Side-chain replacements in a nanobody against UPF0235 protein DKM22_03425

The nanobody covered a strand, nearby loops and the C-terminal helix of UPF0235 protein DKM22_03425 from Candidatus Melainabacteria. This surface combined exposed backbone, a hydrophobic patch and several acidic side chains. All structures and binding effects described here were computed rather than measured.

Target sequence: MVNFLKETDKGLIIHLKIIPNSSKCDIVFEETFLKVKVTAQPIENKANKNLIEYLAKRLHRAKTSIQIVKGETSKEKTVFIEGMTSKDFIDQLS

Starting nanobody, numbered sequentially along the chain: QLQLVESGGGLVQAGGSLRLSCTASGFTFKMGWFRQGPGKEREFVASIGLFRGTTYYADSVKGRFTISRDNAKNTLYLQMNSLKSEDTAVYYCATFQSVHGRMSNQNDLEYWGKGTRVTVSS

This is the structural model for those sequences.
């Protein structure tokens, strides 16, 4: 059980930190949060868009199924993905 | 902070077997074993993924070593058979928490154990 992944009856809640201006998109499992590196500049709309695009592509989910529910203007964000479990999430990343 | 503790090292005769264990204090994604022999740089030995358990081995140990993990116990194992004198090293458990990174790039690994010494006598 990971503290930054929380299953709900409607989907998965993820506590993450976004790292813009990275050379490559990546997901890093930290002790208490998920670090998501994106290549976009640290301009809020671009970084958030790149985050959603990257997650959607990497997890094989529609962009519309992924929502930033908290921290839209912060580097620390809470993201919700419809209909996903923690196991699904980790399996897709493995 | 995530901690990794190795055990099971010791002195063993060539041709013998030894089983190493590594217990993690929390969630781990990809895990692996590295080793550093006398006067040598640290080298990759084996790695294993989380759920599907995909394994990778260095050529020098392939067929002799078996990596496994018990996710319920947060424990990584290395079964070492047909040991040779060149297997003498300090063996380190490490976790690889990046999705995109590769175990072959040791500089990206943030969490390492203290190591357990394995000595293979001739």
């Amino acid at each position: 059980m990971v503290n930054f992944l929380k299953e709900t009856d409607k989907g998965l809640i993820i506590h993450l930190k976004i790292i813009p201006n990275s050379s490559k998109c990546d997901i890093v499992f930290e002790e208490t949060f998920l670090k998501v590196k994106v290549t976009a500049q640290p301009i809020e709309n671009k970084a958030n868009k790149n985050l959603i695009e990257y997650l959607a592509k990497r997890l094989h989910r529609a962009k519309t199924s992924i929502q930033i529910v908290k921290g839209e203007t912060s580097k620390e964000k809470t993201v919700f993905i419809e209909g996903m479990t923690s196991k699904d999430f980790i399996d897709q990343l493995s | 902070q995530l901690q990794l503790v190795e055990s099971g090292g010791g002195l063993v005769q060539a041709g013998g077997s030894l089983r190493l264990s590594c217990t993690a204090s929390g969630f781990t994604f990809k895990m692996g074993w590295f080793r550093q022999g006398p006067g040598k740089e640290r080298e990759f030995v084996a790695s294993i993924g989380l759920f599907r358990g995909t394994t990778y081995y260095a050529d020098s140990v392939k067929g002799r070593f078996t990596i496994s993990r018990d996710n319920a116990k947060n424990t990584l194992y290395l079964q070492m058979n047909s040991l040779k004198s060149e297997d003498t090293a300090v063996y380190y458990c490490a976790t690889f928490q990046s999705v995109h990174g590769r175990m072959s790039n040791q500089n990206d690994l943030e969490y390492w154990g203290k190591g357990t010494r394995v000595t293979v006598s001739s």

The starting design served as the first running best. The first mutant carried Q97I. Binder Gln97 had rested against target Phe29, hydrogen-bonding to its backbone through both main chain and side chain. This mutant was predicted to bind more weakly than the running best. It could not be placed reliably on the target, but branching close to the backbone may have suited this site poorly.

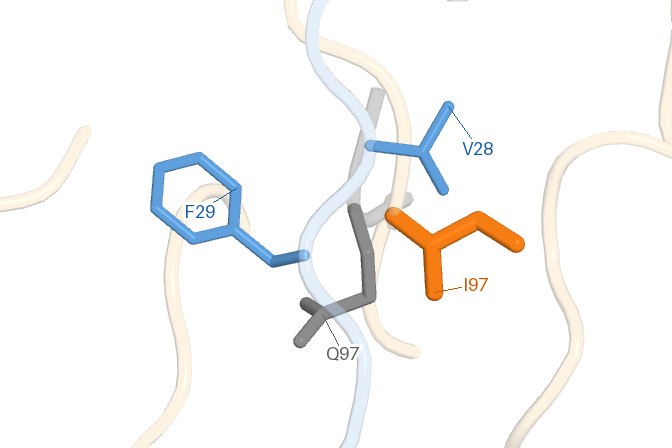
Q97I is shown with the old side chain in gray, the new one in orange, and target Val28 and Phe29 in blue. In every panel, a dashed line is a polar contact in that particular model; the text counts only contacts that most of the models share.

Q97M exchanged the same glutamine, beside target Phe29, for methionine. The modelled complex appeared about as stable as the running best, and the replacement was not kept. Met97 preserved the backbone pairing and packing without the side-chain hydrogen bond, suggesting that a long, flexible shape mattered more than the amide.

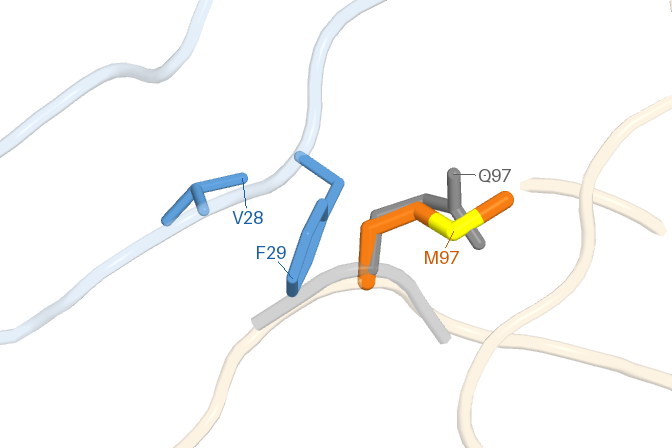
Q97M is shown beside target Val28 and Phe29.

Q97W put tryptophan where glutamine had met target Phe29. Applied to the running best, it was predicted to disfavor binding. No dependable pose emerged, though a broad, rigid ring may have been hard to fit beside the paired backbones.

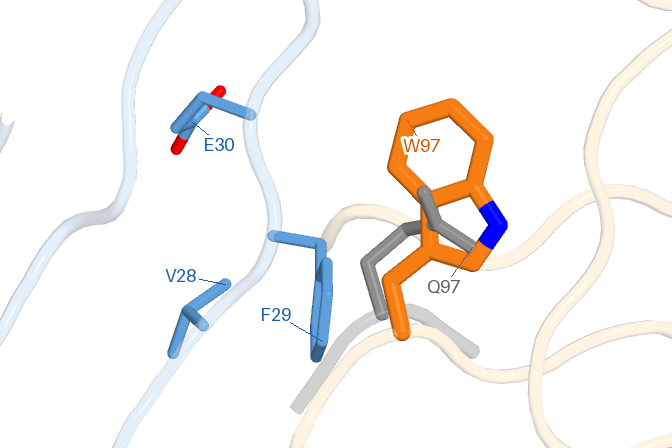
Q97W is shown with target Val28, Phe29 and Glu30.

The next mutant combined G49N and V99M. Binder Gly49 had no steady contact, while binder Val99 hydrogen-bonded through its backbone to target Asp26 and Ile27 and nestled against Ile27 and Leu93. In the presence of both replacements, predicted binding was diminished. The pose was uncertain, and neither replacement could be blamed alone.

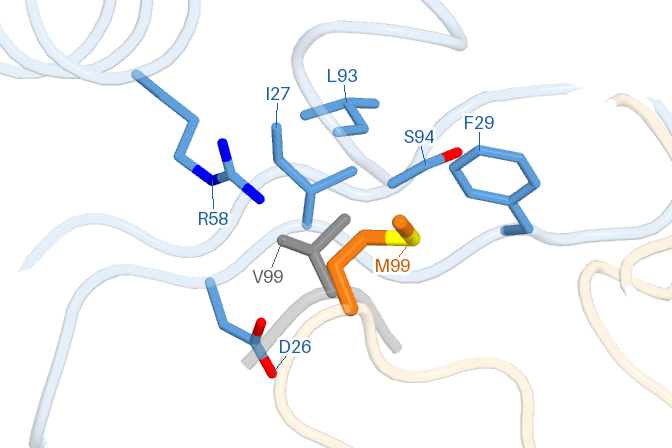
V99M is shown among target Asp26, Ile27, Phe29 and Leu93.

V99K placed lysine where valine had touched target Ile27 and Leu93. In sum, the prediction was a large setback. The new contacts were unresolved, but burying a charge between hydrophobic residues would probably have been costly.

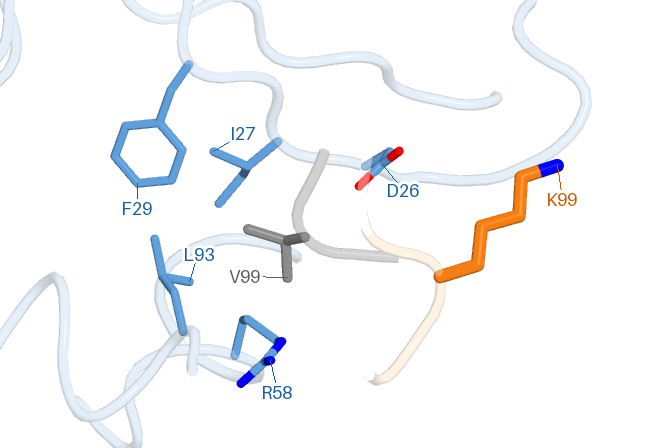
V99K is laid onto the earlier pose, near target Ile27, Phe29, Arg58 and Leu93.

Q97M and V99M together altered the side chains lying against target Phe29, Ile27 and Leu93. This mutant was expected to bind far more weakly than the running best, and it had no trustworthy pose. Because Q97M alone had been neutral, suspicion fell on Met99, which was hydrophobic but perhaps too long for the space valine filled.

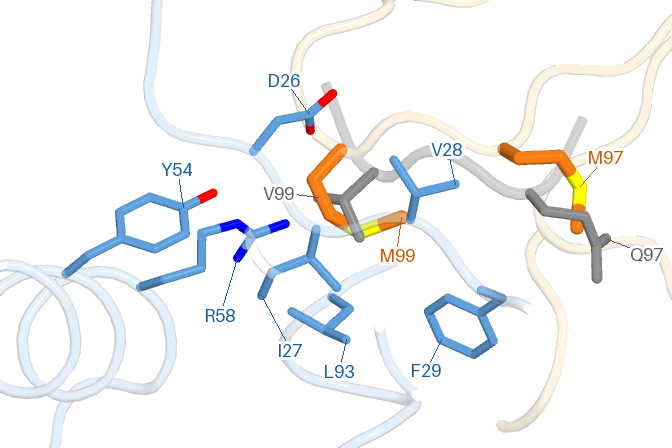
Q97M and V99M are shown with target Ile27, Val28, Phe29 and Leu93.

Another mutant paired F51I with Q97M. Binder Phe51 had leaned on target Lys87, Ile90 and Asp91, and Gln97 on target Phe29. Carrying both, the computed complex appeared about as stable as the running best, which stayed unchanged. Ile51 still reached Ile90 and Asp91, and Met97 behaved as before, so the ring at position 51 seemed dispensable.

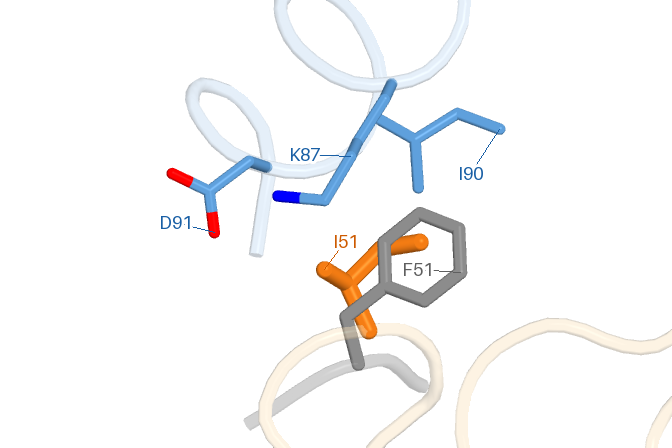
F51I is shown against target Lys87, Ile90 and Asp91.

V99R came with Y111H, replacing the valine beside target Ile27 and Leu93 and a binder tyrosine with no lasting target contact. The pair was predicted to disfavor binding strongly. No clear pose was found and the two effects could not be separated, but the result echoed that of lysine at position 99.

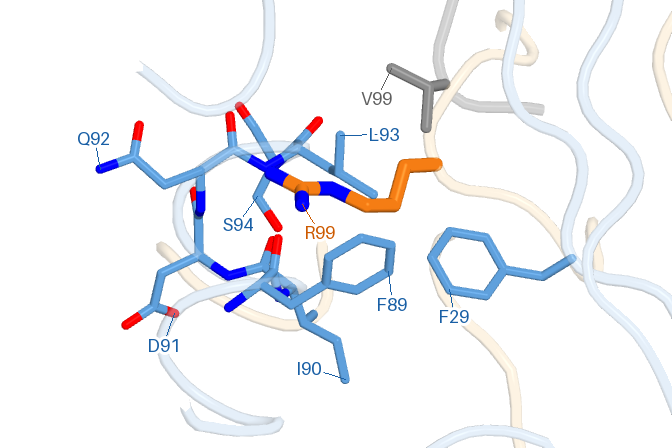
V99R is laid onto the earlier pose, near target Phe29, Ile90 and Leu93.

F29L changed the binder's own Phe29, which had touched target Phe29, Leu93 and Ser94. With leucine present, predicted binding was essentially unaffected, and phenylalanine stayed. Leu29 touched only target Phe29, which apparently sufficed in this setting.

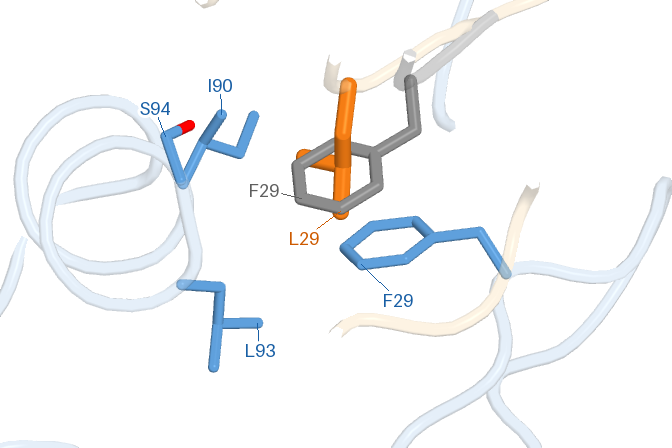
Binder replacement F29L is shown with target Phe29, Ile90, Leu93 and Ser94.

F27Y added a hydroxyl to binder Phe27, whose ring had sat among target Val2, Phe29 and Ile90. The computed result was a setback. The mutant's placement was unreliable, but the hydroxyl may have lacked a hydrogen-bond partner among those nonpolar neighbors.

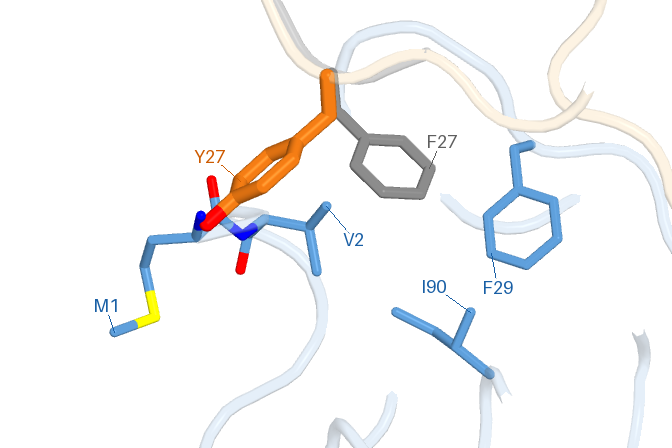
F27Y is laid onto the earlier pose, beside target Met1, Val2, Phe29 and Ile90.

Q97R returned to the glutamine that bonded to the backbone of target Phe29. This mutant was predicted to bind more strongly and became the running best. Arg97 retained glutamine's contacts and added a salt bridge to target Glu31, while binder Val99 gained contact with target Phe29. Arginine plausibly supplied the flexible shape of glutamine and methionine, plus a charge suited to the acidic loop.

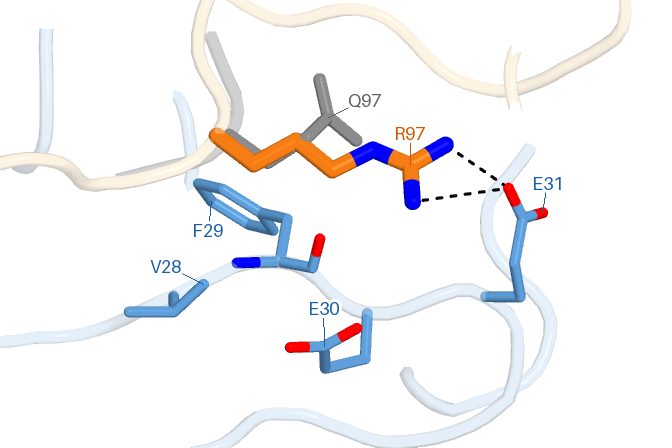
Q97R is shown with target Val28, Phe29, Glu30 and Glu31.

With Arg97 in place, F29M replaced the binder ring that now touched target Phe29, Ile90, Leu93 and Ser94. The modelled complex appeared less stable than the running best. Met29 kept those contacts except Leu93. Leucine had earlier lost that contact without penalty, so the contacts alone did not explain the decline.

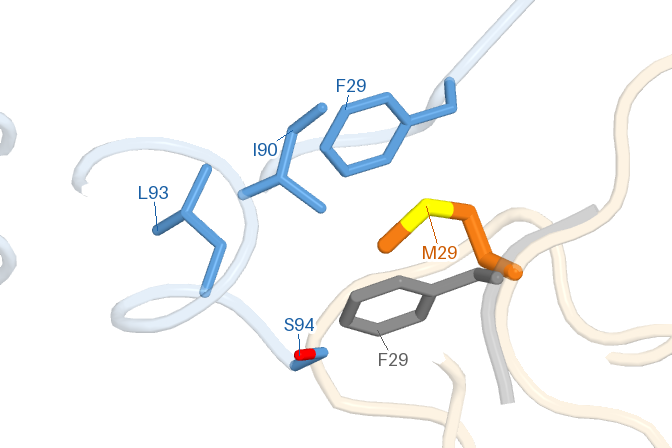
Binder replacement F29M is shown with target Phe29, Ile90, Leu93 and Ser94.

G49N and F51I were then combined, changing a glycine without a steady partner and the ring that lay on target Lys87, Ile90 and Asp91. Applied to the running best, they were predicted to favor binding, and both were carried forward. Asn49 only grazed target Ser94, and Ile51 settled against Ile90 and Ser94. Binder Arg52 gained a hydrogen bond to the backbone of target Asp91, while binder Lys30 and Leu50 lost touch with target Ser94 and Ile90, respectively. The loop may have reseated on the helix, although neither replacement could be credited alone.

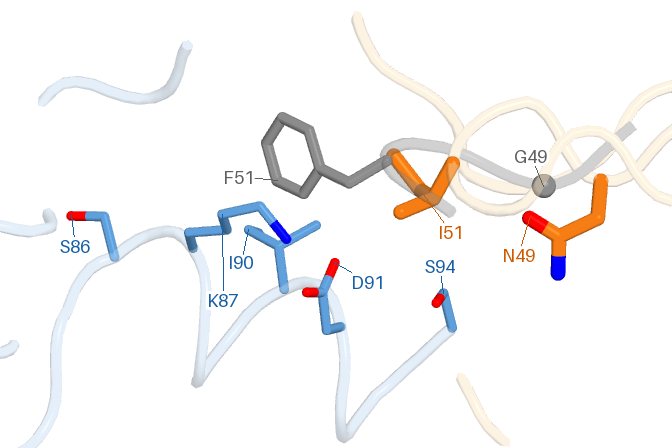
G49N and F51I are shown near target Lys87, Ile90, Asp91 and Ser94.

R52V replaced the binder arginine that hydrogen-bonded to target Ser94 and the backbone of Asp91. In its presence, predicted binding was diminished. Val52 found no steady partner, and binder Phe29 lost contact with target Ile90, Leu93 and Ser94, although Arg97 gained a salt bridge to target Glu30. Arg52 therefore seemed to help hold the binder against the end of the helix.

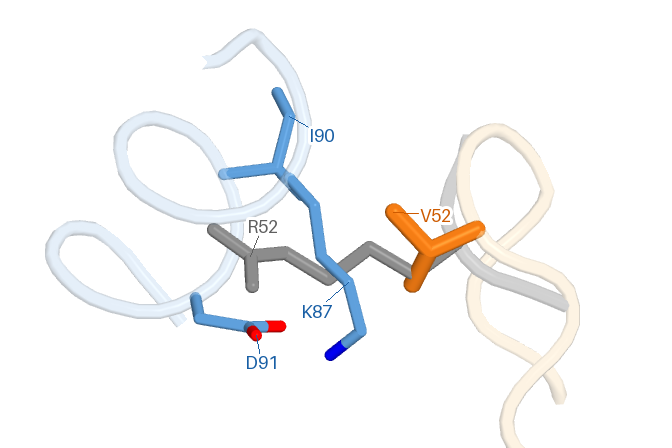
R52V is shown near target Lys87, Ile90 and Asp91, with the old binder laid onto the new pose.

R97V shortened the binder residue that lay against target Phe29 and bonded to its backbone. The prediction amounted to a large setback. Val97 kept the backbone pairing and touched target Val28 and Phe29, but lost the side-chain hydrogen bond. Methionine had also lacked that bond without harm, so the lost charge and isoleucine-like branching were likelier causes.

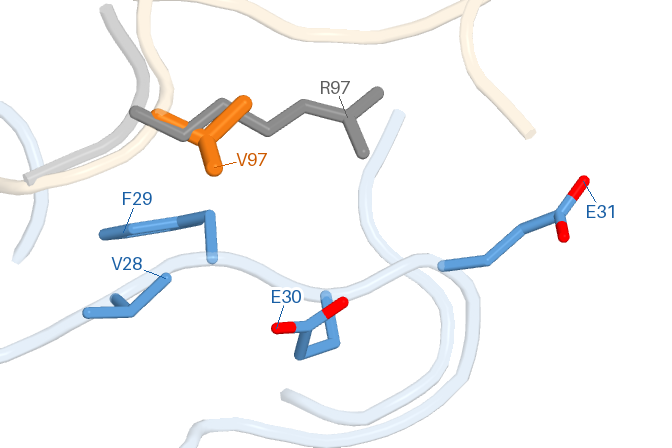
R97V is shown with target Val28, Phe29, Glu30 and Glu31.

H100S changed binder His100, which by then rested on target Asp26 and hydrogen-bonded to the backbone of target Cys25. This mutant was predicted to bind more strongly than the running best and took its place. Ser100 hydrogen-bonded to target Lys24 and Asp26, its backbone also bonded to Asp26, and binder Phe27 gained contact with target Met1. A small hydroxyl side chain probably fitted these charged neighbors better than histidine's ring.

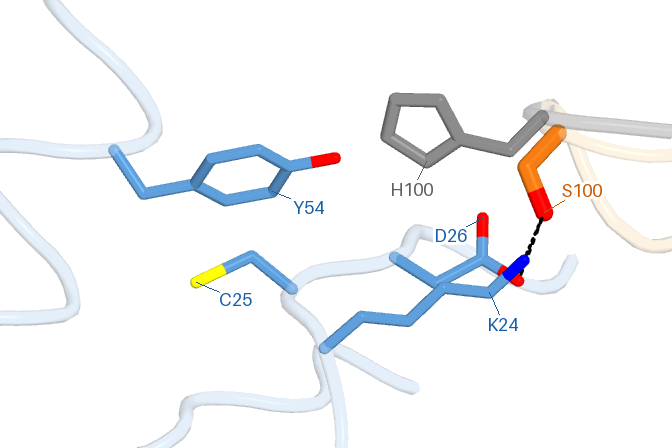
H100S is shown with target Lys24, Cys25, Asp26 and Tyr54.

The overall best design carried G49N, F51I, Q97R and H100S. It was predicted to bind far better than the start, with moderate confidence in the modelled interface.

Final sequence: QLQLVESGGGLVQAGGSLRLSCTASGFTFKMGWFRQGPGKEREFVASINLIRGTTYYADSVKGRFTISRDNAKNTLYLQMNSLKSEDTAVYYCATFRSVSGRMSNQNDLEYWGKGTRVTVSS

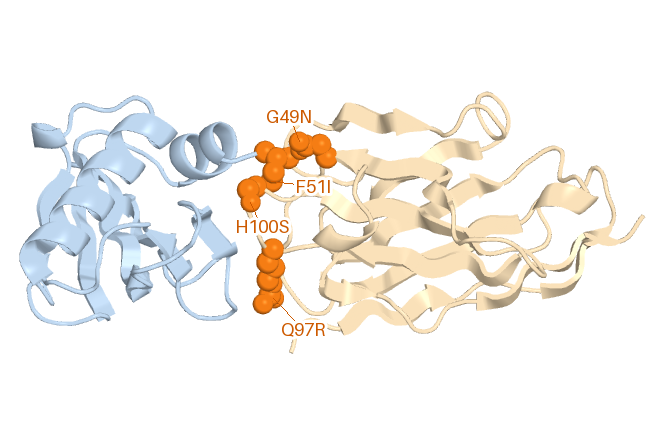
The whole final complex is shown with the target in pale blue, the binder in pale orange, and the side chains that differ from the start as orange spheres.

The predictions favored a binder that paired its backbone with target Phe29 and Ile27 through positions 97 and 99. Position 97 suited a long, flexible side chain, best of all arginine, although its salt bridge to target Glu31 did not persist in the final model. Compact Val99 and binder Phe27 and Phe29 covered the hydrophobic patch, with leucine tolerated at 29. At the edges, the predictions favored Ser100 beside target Lys24 and Asp26, and Arg52 at the helix end alongside the Asn49 and Ile51 pair, while unchanged Ser98 also bonded to Asp26. They disfavored isoleucine, valine or tryptophan at 97, long or positively charged side chains at 99, tyrosine at 27, methionine at 29 and valine at 52.